# Fitting a nanobody to a polar helical surface

How does a binder grip a surface that is largely content to face water? This site, on a UPF0147 family protein from the DPANN group, mixes acidic and neutral polar side chains with a few leucines and aromatic rings. A nanobody has to cover the greasy patches while offering new partners to the polar groups it buries.

Target sequence: MPEAIQDVVELLAQIETDFSVPKNIRIRVRNAIDVLEDDSGSLLAVKADKALEELEAVSNDSNLPTYTRTQIWHIVSLLESNK

Starting nanobody: QVQLVESGGGLVQAGGSLRLSCAASGNLSGYYIVGWYRQTPGSQRELVATILRTRGNYAGNTNYVDSVKGRFTISGDNAKNTVYLQMSSLKPEDTAVYYCNLNNIDRDVNEISLYWGQGTQVTVSS

Structure prediction before any mutation:
Amino acid sequence: MPEAIQDVVELLAQIETDFSVPKNIRIRVRNAIDVLEDDSGSLLAVKADKALEELEAVSNDSNLPTYTRTQIWHIVSLLESNK
Amino acid sequence: QVQLVESGGGLVQAGGSLRLSCAASGNLSGYYIVGWYRQTPGSQRELVATILRTRGNYAGNTNYVDSVKGRFTISGDNAKNTVYLQMSSLKPEDTAVYYCNLNNIDRDVNEISLYWGQGTQVTVSS
Repeated sequence: MPEAIQDVVELLAQIETDFSVPKNIRIRVRNAIDVLEDDSGSLLAVKADKALEELEAVSNDSNLPTYTRTQIWHIVSLLESNK
Repeated sequence: QVQLVESGGGLVQAGGSLRLSCAASGNLSGYYIVGWYRQTPGSQRELVATILRTRGNYAGNTNYVDSVKGRFTISGDNAKNTVYLQMSSLKPEDTAVYYCNLNNIDRDVNEISLYWGQGTQVTVSS
């Protein structure tokens, strides 16, 4: 797994364990991590697009803390740049 | 603990330029996000630009609010633990107190680490 994608997973893991973040959001973050870590042979671009779908739903949630929204913005940017 | 000190604000004519600095000291993790926000009296702080710092030093991982794209550039100097906001083509509506924010991200410590500087005034006269 490329270094940039490892960084994406590490950043997402911080959000998943942040109990100030609503549980429904932490579940979507876990889904994104699981897709990115999938070893089934899918192309990185395919896995990244699936993860981005989960993260887009996160970005639209009005209950997301401001600092978390900034984290998601950068994670999305990093993921888009390295797929 | 992380401490942030902003500098570089001042009075400038419309069309002019300024460079803001945010110097960080303390225990920085391998991942942190530095952001510039601005605030006018009676309003909430508005995001301006953010930069992600990682072990990989992804210099292009920056984001901007639409109103400053093409005019402002956020950058970092790892040797000085300093983040800059280069502001060009300044407009009177850019007048605000500019604040540096640092979100220190550590996977091994399940705690939120958010830090703010004291702010630096930018005034753009017409």

All structures and outcomes here come from computation, with nothing measured in the lab. Numbering runs sequentially along each chain rather than following an antibody scheme. Each candidate is built on and compared with the parent sequence, meaning the best design so far.

## The helical face and its acidic edge

The first candidate is I33N+R107K. In the binder, I33 of CDR1 rests against target T70, Q71 and H74, while R107 of CDR3 grazes target E10, A13 and Q14. After these edits, the predicted affinity is lower, and no reliable pose emerges. Putting a polar amide in place of a hydrophobic contact is a plausible cause, though R107K may contribute.

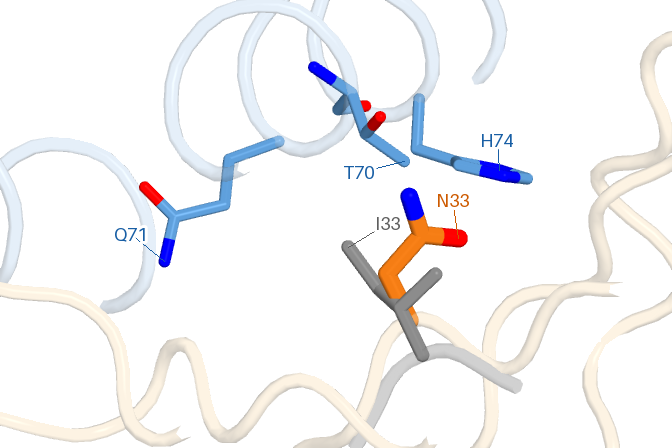
I33N overlaid on the parent's pose, with the old side chain gray, the new one orange, and target T70, Q71 and H74 blue. These views use one predicted model apiece and draw its polar contacts as dashes; the text goes by what most predictions agree on, which may be fewer bonds.

R55H+D106Y replaces a CDR2 arginine that forms salt bridges with target D7 and E10, and a CDR3 aspartate that brushes target Q14. The computed binding call is a loss, with the binder's placement uncertain. Histidine is shorter than arginine and mostly neutral, so it probably serves those acids poorly.

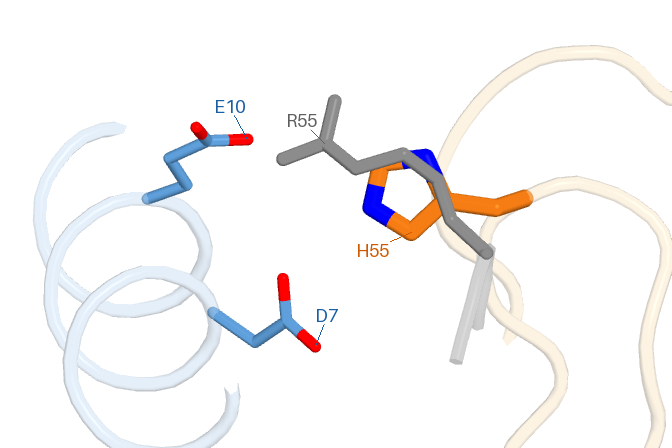
R55H overlaid on the parent's pose beside target D7 and E10.

Next comes Y31S+L114P. Binder Y31 hydrogen-bonds to target D7 and E10 and lies against them and L11, while binder L114 meets target Y67. The pair is predicted to destabilize the complex. There is no dependable pose to inspect, but serine gives up the ring's reach, and proline may distort the base of CDR3.

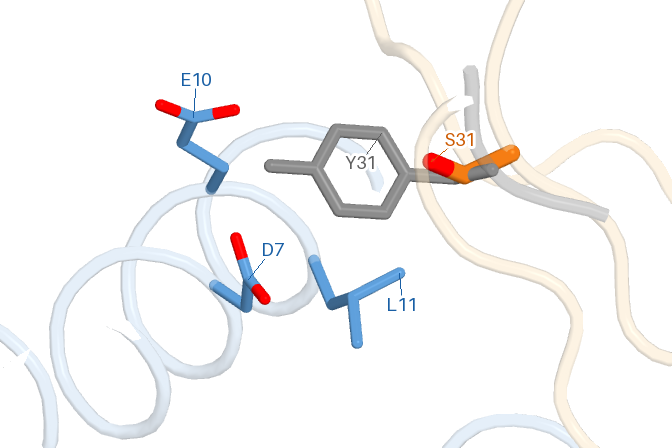
Y31S overlaid on the parent's pose beside target D7, E10 and L11.

## In and around the central patch

N57S+N104L changes a CDR2 and a CDR3 residue, neither in steady contact with the target. The variant is predicted to bind better and becomes the parent sequence. The new residues make no lasting contact either. Elsewhere, binder N61 and N103 gain hydrogen bonds to the backbone of target H74 and Y67, respectively, while some packing against target T70 and D18 goes. The effect may be indirect, and neither edit can be credited alone.

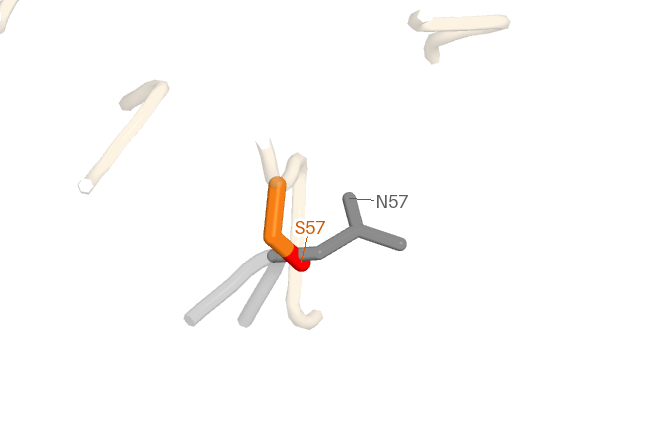
N57S, with no target residue close enough to draw.

In I33Y+T50N, the isoleucine being replaced covers target T70, Q71 and H74, and the CDR2 threonine both touches and hydrogen-bonds to that histidine. Against the target, this makes for a far worse predicted binder, with no trustworthy pose. Enlarging two side chains that meet the same histidine may crowd the center.

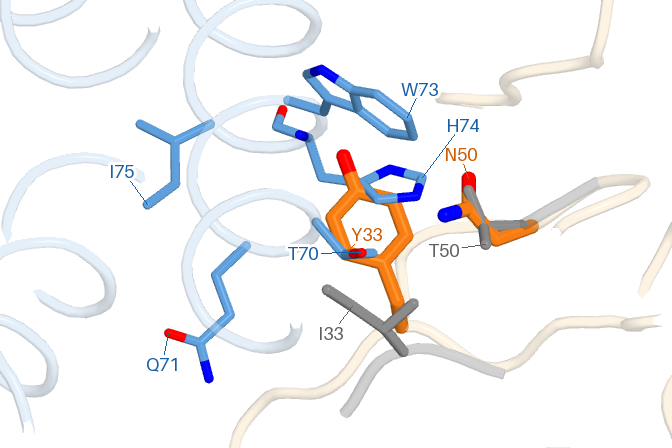
I33Y+T50N overlaid on the parent's pose near target T70, Q71, W73 and H74.

G30R+N103Q alters a CDR1 glycine with no steady contact and the CDR3 asparagine bonded to the backbone of target Y67. After these edits, the modelled affinity is higher, and both carry forward. Binder R30 forms a salt bridge with target E10, and Q103 hydrogen-bonds to target Q71, although binder L47 and L114 lose their packing on target W73 and Y67. Added positive charge near the acids and a longer-reaching amide could each help.

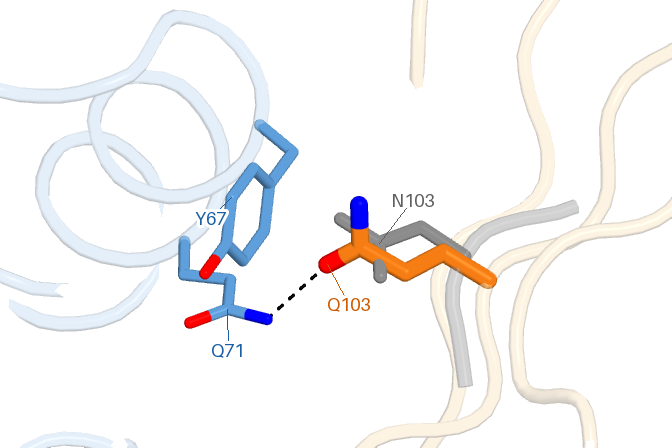
N103Q with target Y67 and Q71.

## CDR2 and the acidic helix

T54L changes a CDR2 threonine that only skims target D7 and L78. The predicted binding call is a loss. The leucine does settle against both residues, but binder Y31 loses its hydrogen bond and packing with target D7, and binder N61 loses its bond to the backbone of target H74. The extra bulk seems to buy local contact at the expense of polar contacts nearby.

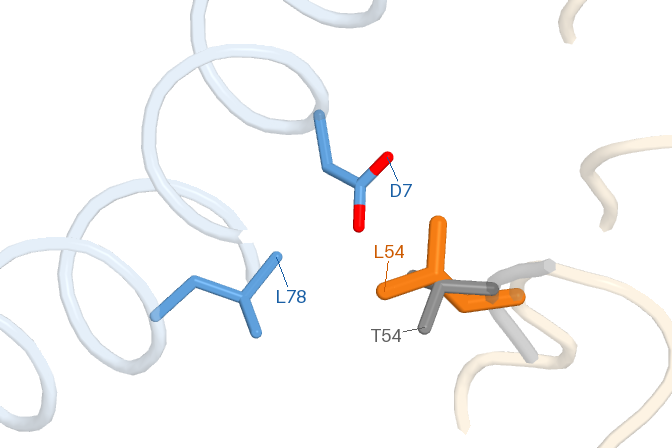
T54L with target D7 and L78.

R55Y+Q103V replaces the arginine, now paired with target E3 and D7, and the glutamine bonded to target Q71. The computed outcome is a greatly destabilized complex, with no reliable pose. Tyrosine carries no positive charge and valine's side chain cannot hydrogen-bond, so two separate anchors are probably weakened together.

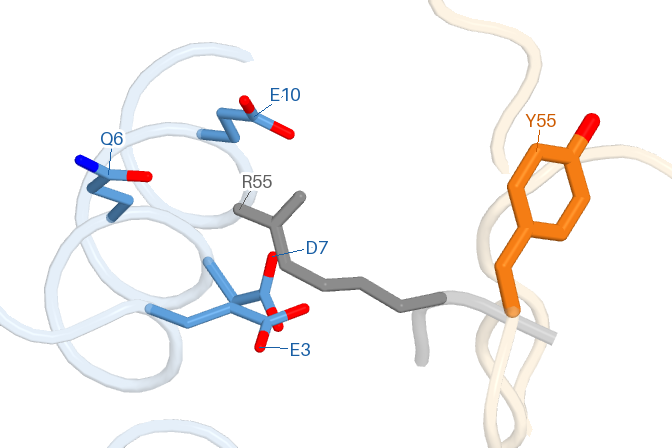
R55Y with target E3, Q6, D7 and E10.

L52A+R55K edits the same arginine along with binder L52, which leans on target H74. This variant is predicted to bind far worse and cannot be placed with confidence. Lysine keeps the charge, whereas alanine removes most of a hydrophobic side chain, making L52A the likelier cause, though it is not tested alone.

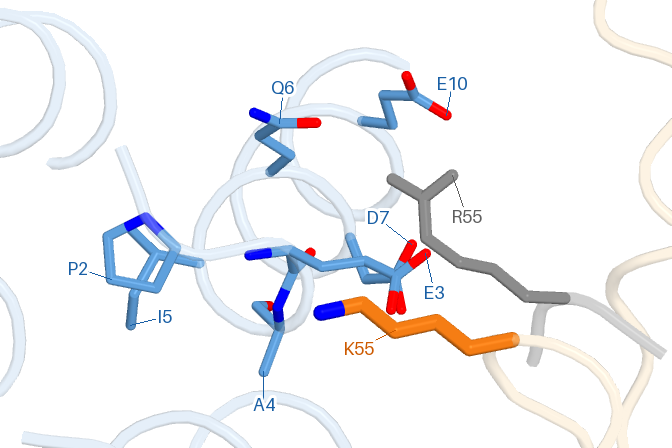
R55K overlaid on the parent's pose near target E3, Q6, D7 and E10.

## The rim of the interface

Y32A changes a CDR1 tyrosine that has no steady contact with the target. It makes for a better binder in the prediction and joins the parent sequence. The alanine also stays clear of the target, while binder Q103 gains a hydrogen bond to target T70 and binder D106 stops packing against target Q14. Removing the ring may let the loops settle differently, but the contacts do not establish why.

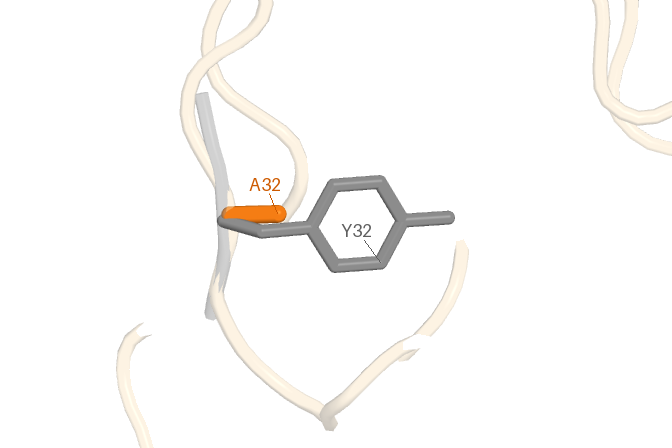
Y32A, with no target residue near enough to show.

I112N replaces a CDR3 isoleucine lying against target Q14 and Y67. After this edit, the expected affinity is about the same, and the parent sequence stays. The asparagine holds no steady contact, but others appear, including a hydrogen bond from the backbone of binder R107 to target Q14. These may offset the lost packing.

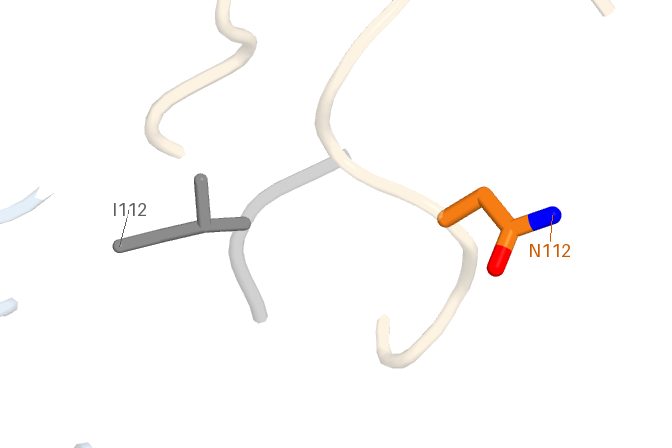
I112N, with the old binder overlaid on the new pose and no target residue close enough to draw.

R55D reverses the charge of the binder residue that bridges to target E3 and D7. The computed binding call is a loss. The aspartate sits close to target D7, so repulsion likely replaces attraction. As a single edit, this is the cleanest evidence that the position favors positive charge.

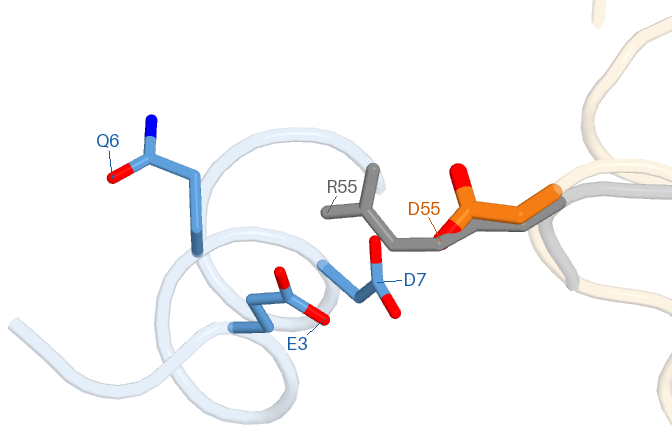
R55D with target E3, Q6 and D7.

R55K+L104N swaps that same bridging arginine for lysine and restores the starting residue at binder position 104, where leucine has no steady contact. The pair is predicted to stabilize the complex and carries forward. K55 keeps the salt bridges to target E3 and D7, and N104 remains out of contact. Target E10 gains a salt bridge and a backbone hydrogen bond with binder R107 while losing its bond to binder Y31. Either edit could drive the gain, but lysine is evidently acceptable here, which adds to the suspicion on L52A earlier.

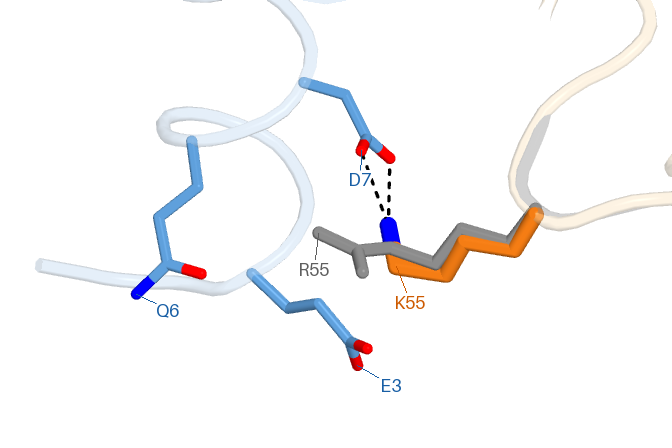
R55K with target E3, Q6 and D7.

## The histidine patch and the CDR3 flank

T50L+L52R changes two binder residues beside target H74. T50 hydrogen-bonds to it and also touches target T70, while L52 now nestles among target L11, H74 and L78. The variant is predicted to bind far worse, and its pose is unresolved. Likely problems are a charge pushed between leucines and the loss of the threonine hydroxyl.

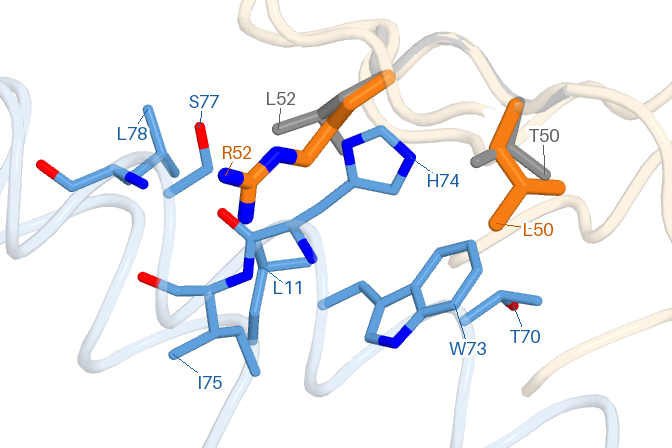
T50L+L52R overlaid on the parent's pose near target L11, T70, H74 and L78.

In CDR3, I105R+E111I replaces an isoleucine resting on target L11 and Q14 and a glutamate that just reaches Q14. Against the target, this makes for a worse modelled binder. R105 hydrogen-bonds to target T17, and I111 grazes target D18, F19 and S20. Meanwhile, binder Q103 loses its hydrogen bonds to target Y67, T70 and Q71, suggesting that the loop shifts and trades central contacts for peripheral ones.

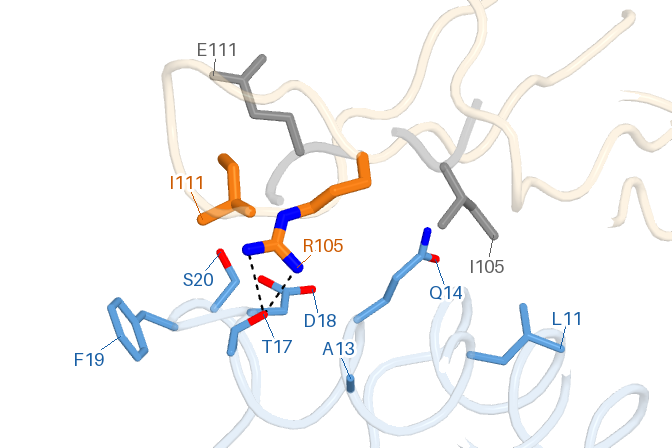
I105R+E111I with target L11, Q14, T17, D18, F19 and S20.

L52I moves the branch point of the side chain sitting among target L11, H74 and L78. After this edit, the predicted affinity is about the same, and the parent sequence keeps leucine. Isoleucine still meets target L11 and H74, though not L78, so similar hydrophobic bulk appears to be enough.

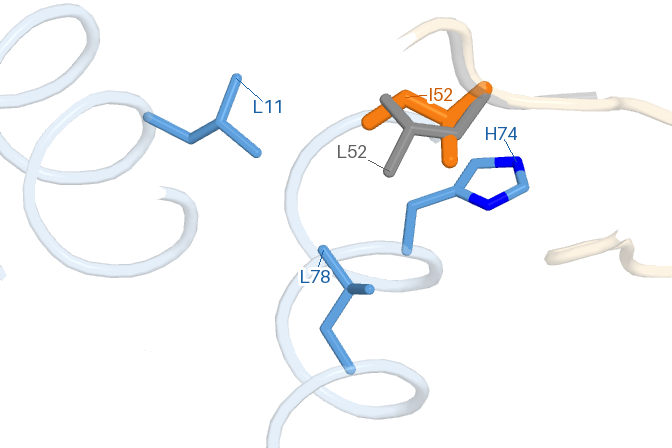
L52I with target L11, H74 and L78.

T50S+L52G revisits that leucine and the threonine lying against target T70 and H74. The computed binding call is a large loss, with no dependable pose. Serine retains a hydroxyl, but glycine leaves nothing to cover the target's leucines and may loosen the backbone. L52G is therefore the stronger suspect, although the missing threonine methyl could matter too.

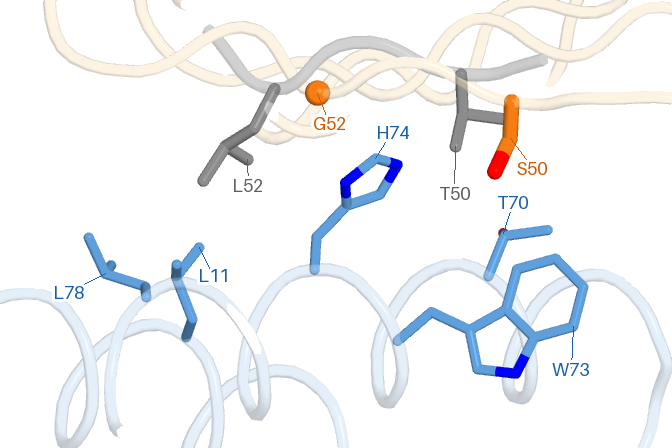
T50S+L52G overlaid on the parent's pose near target L11, T70, H74 and L78.

I33Y+Q103N changes the isoleucine over target T70, Q71 and H74 and the glutamine bonded to target T70, Q71 and the Y67 backbone. The predicted outcome is a strongly destabilized complex. Y33 contacts target L11, Q71 and H74 but not T70, and N103 only brushes target Y67 and Q71. Binder L52 also loses hold of target L78. The ring may displace its neighbors, and the shorter amide, which did hydrogen-bond in earlier designs, seems to fall short in this setting.

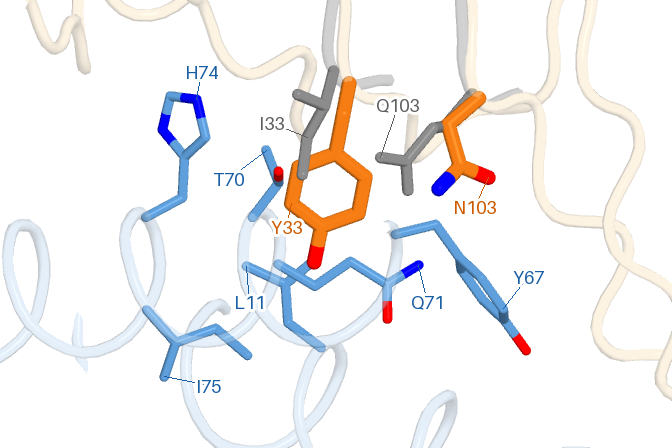
I33Y+Q103N with target L11, Y67, T70, Q71 and H74.

## The whole interface

The best design is the one produced by R55K+L104N, and it differs from the start by G30R+Y32A+R55K+N57S+N103Q. It is predicted to bind far better than the starting nanobody, with a confidently modelled interface.

Final sequence: QVQLVESGGGLVQAGGSLRLSCAASGNLSRYAIVGWYRQTPGSQRELVATILRTKGSYAGNTNYVDSVKGRFTISGDNAKNTVYLQMSSLKPEDTAVYYCNLQNIDRDVNEISLYWGQGTQVTVSS

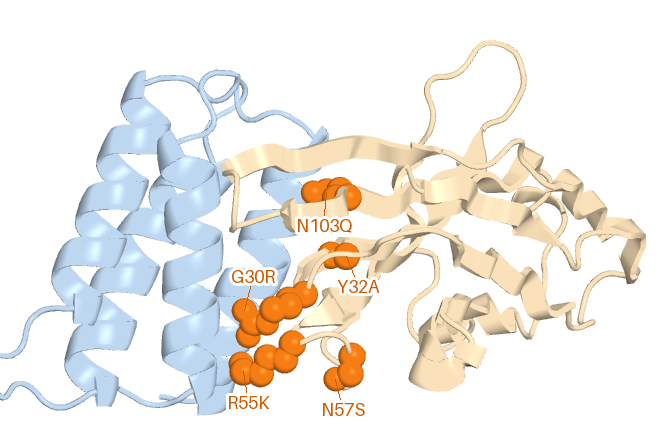
The final complex, with the target pale blue, the binder pale orange and side chains that differ from the start as orange spheres.

At the center, the predictions favor medium-sized hydrophobic side chains: isoleucine at binder position 33 over target T70, Q71 and H74, and leucine or isoleucine at 52 against target L11 and H74. Neutral polar groups surround them, with binder T50 and N61 bonding to target H74, and glutamine at 103 reaching target Y67, T70 and Q71. Binder I105 covers target L11 and Q14.

Along the acidic edge, the predictions favor lysine or arginine at binder position 55 for target E3 and D7, supported by binder Y31 on target D7 and binder R107 on target E10. Binder R30, A32 and S57 are retained without steady contacts in the final model, and position 112 tolerates asparagine.

The predictions argue against an acid at binder position 55, leucine at 54, and a tiny or charged residue at 52. They also disfavor asparagine or tyrosine at 33 and changes that cost Q103 its hydrogen bonds. Only the warnings about 54 and 55 rest on single edits, so treat the others as inferences from pairs.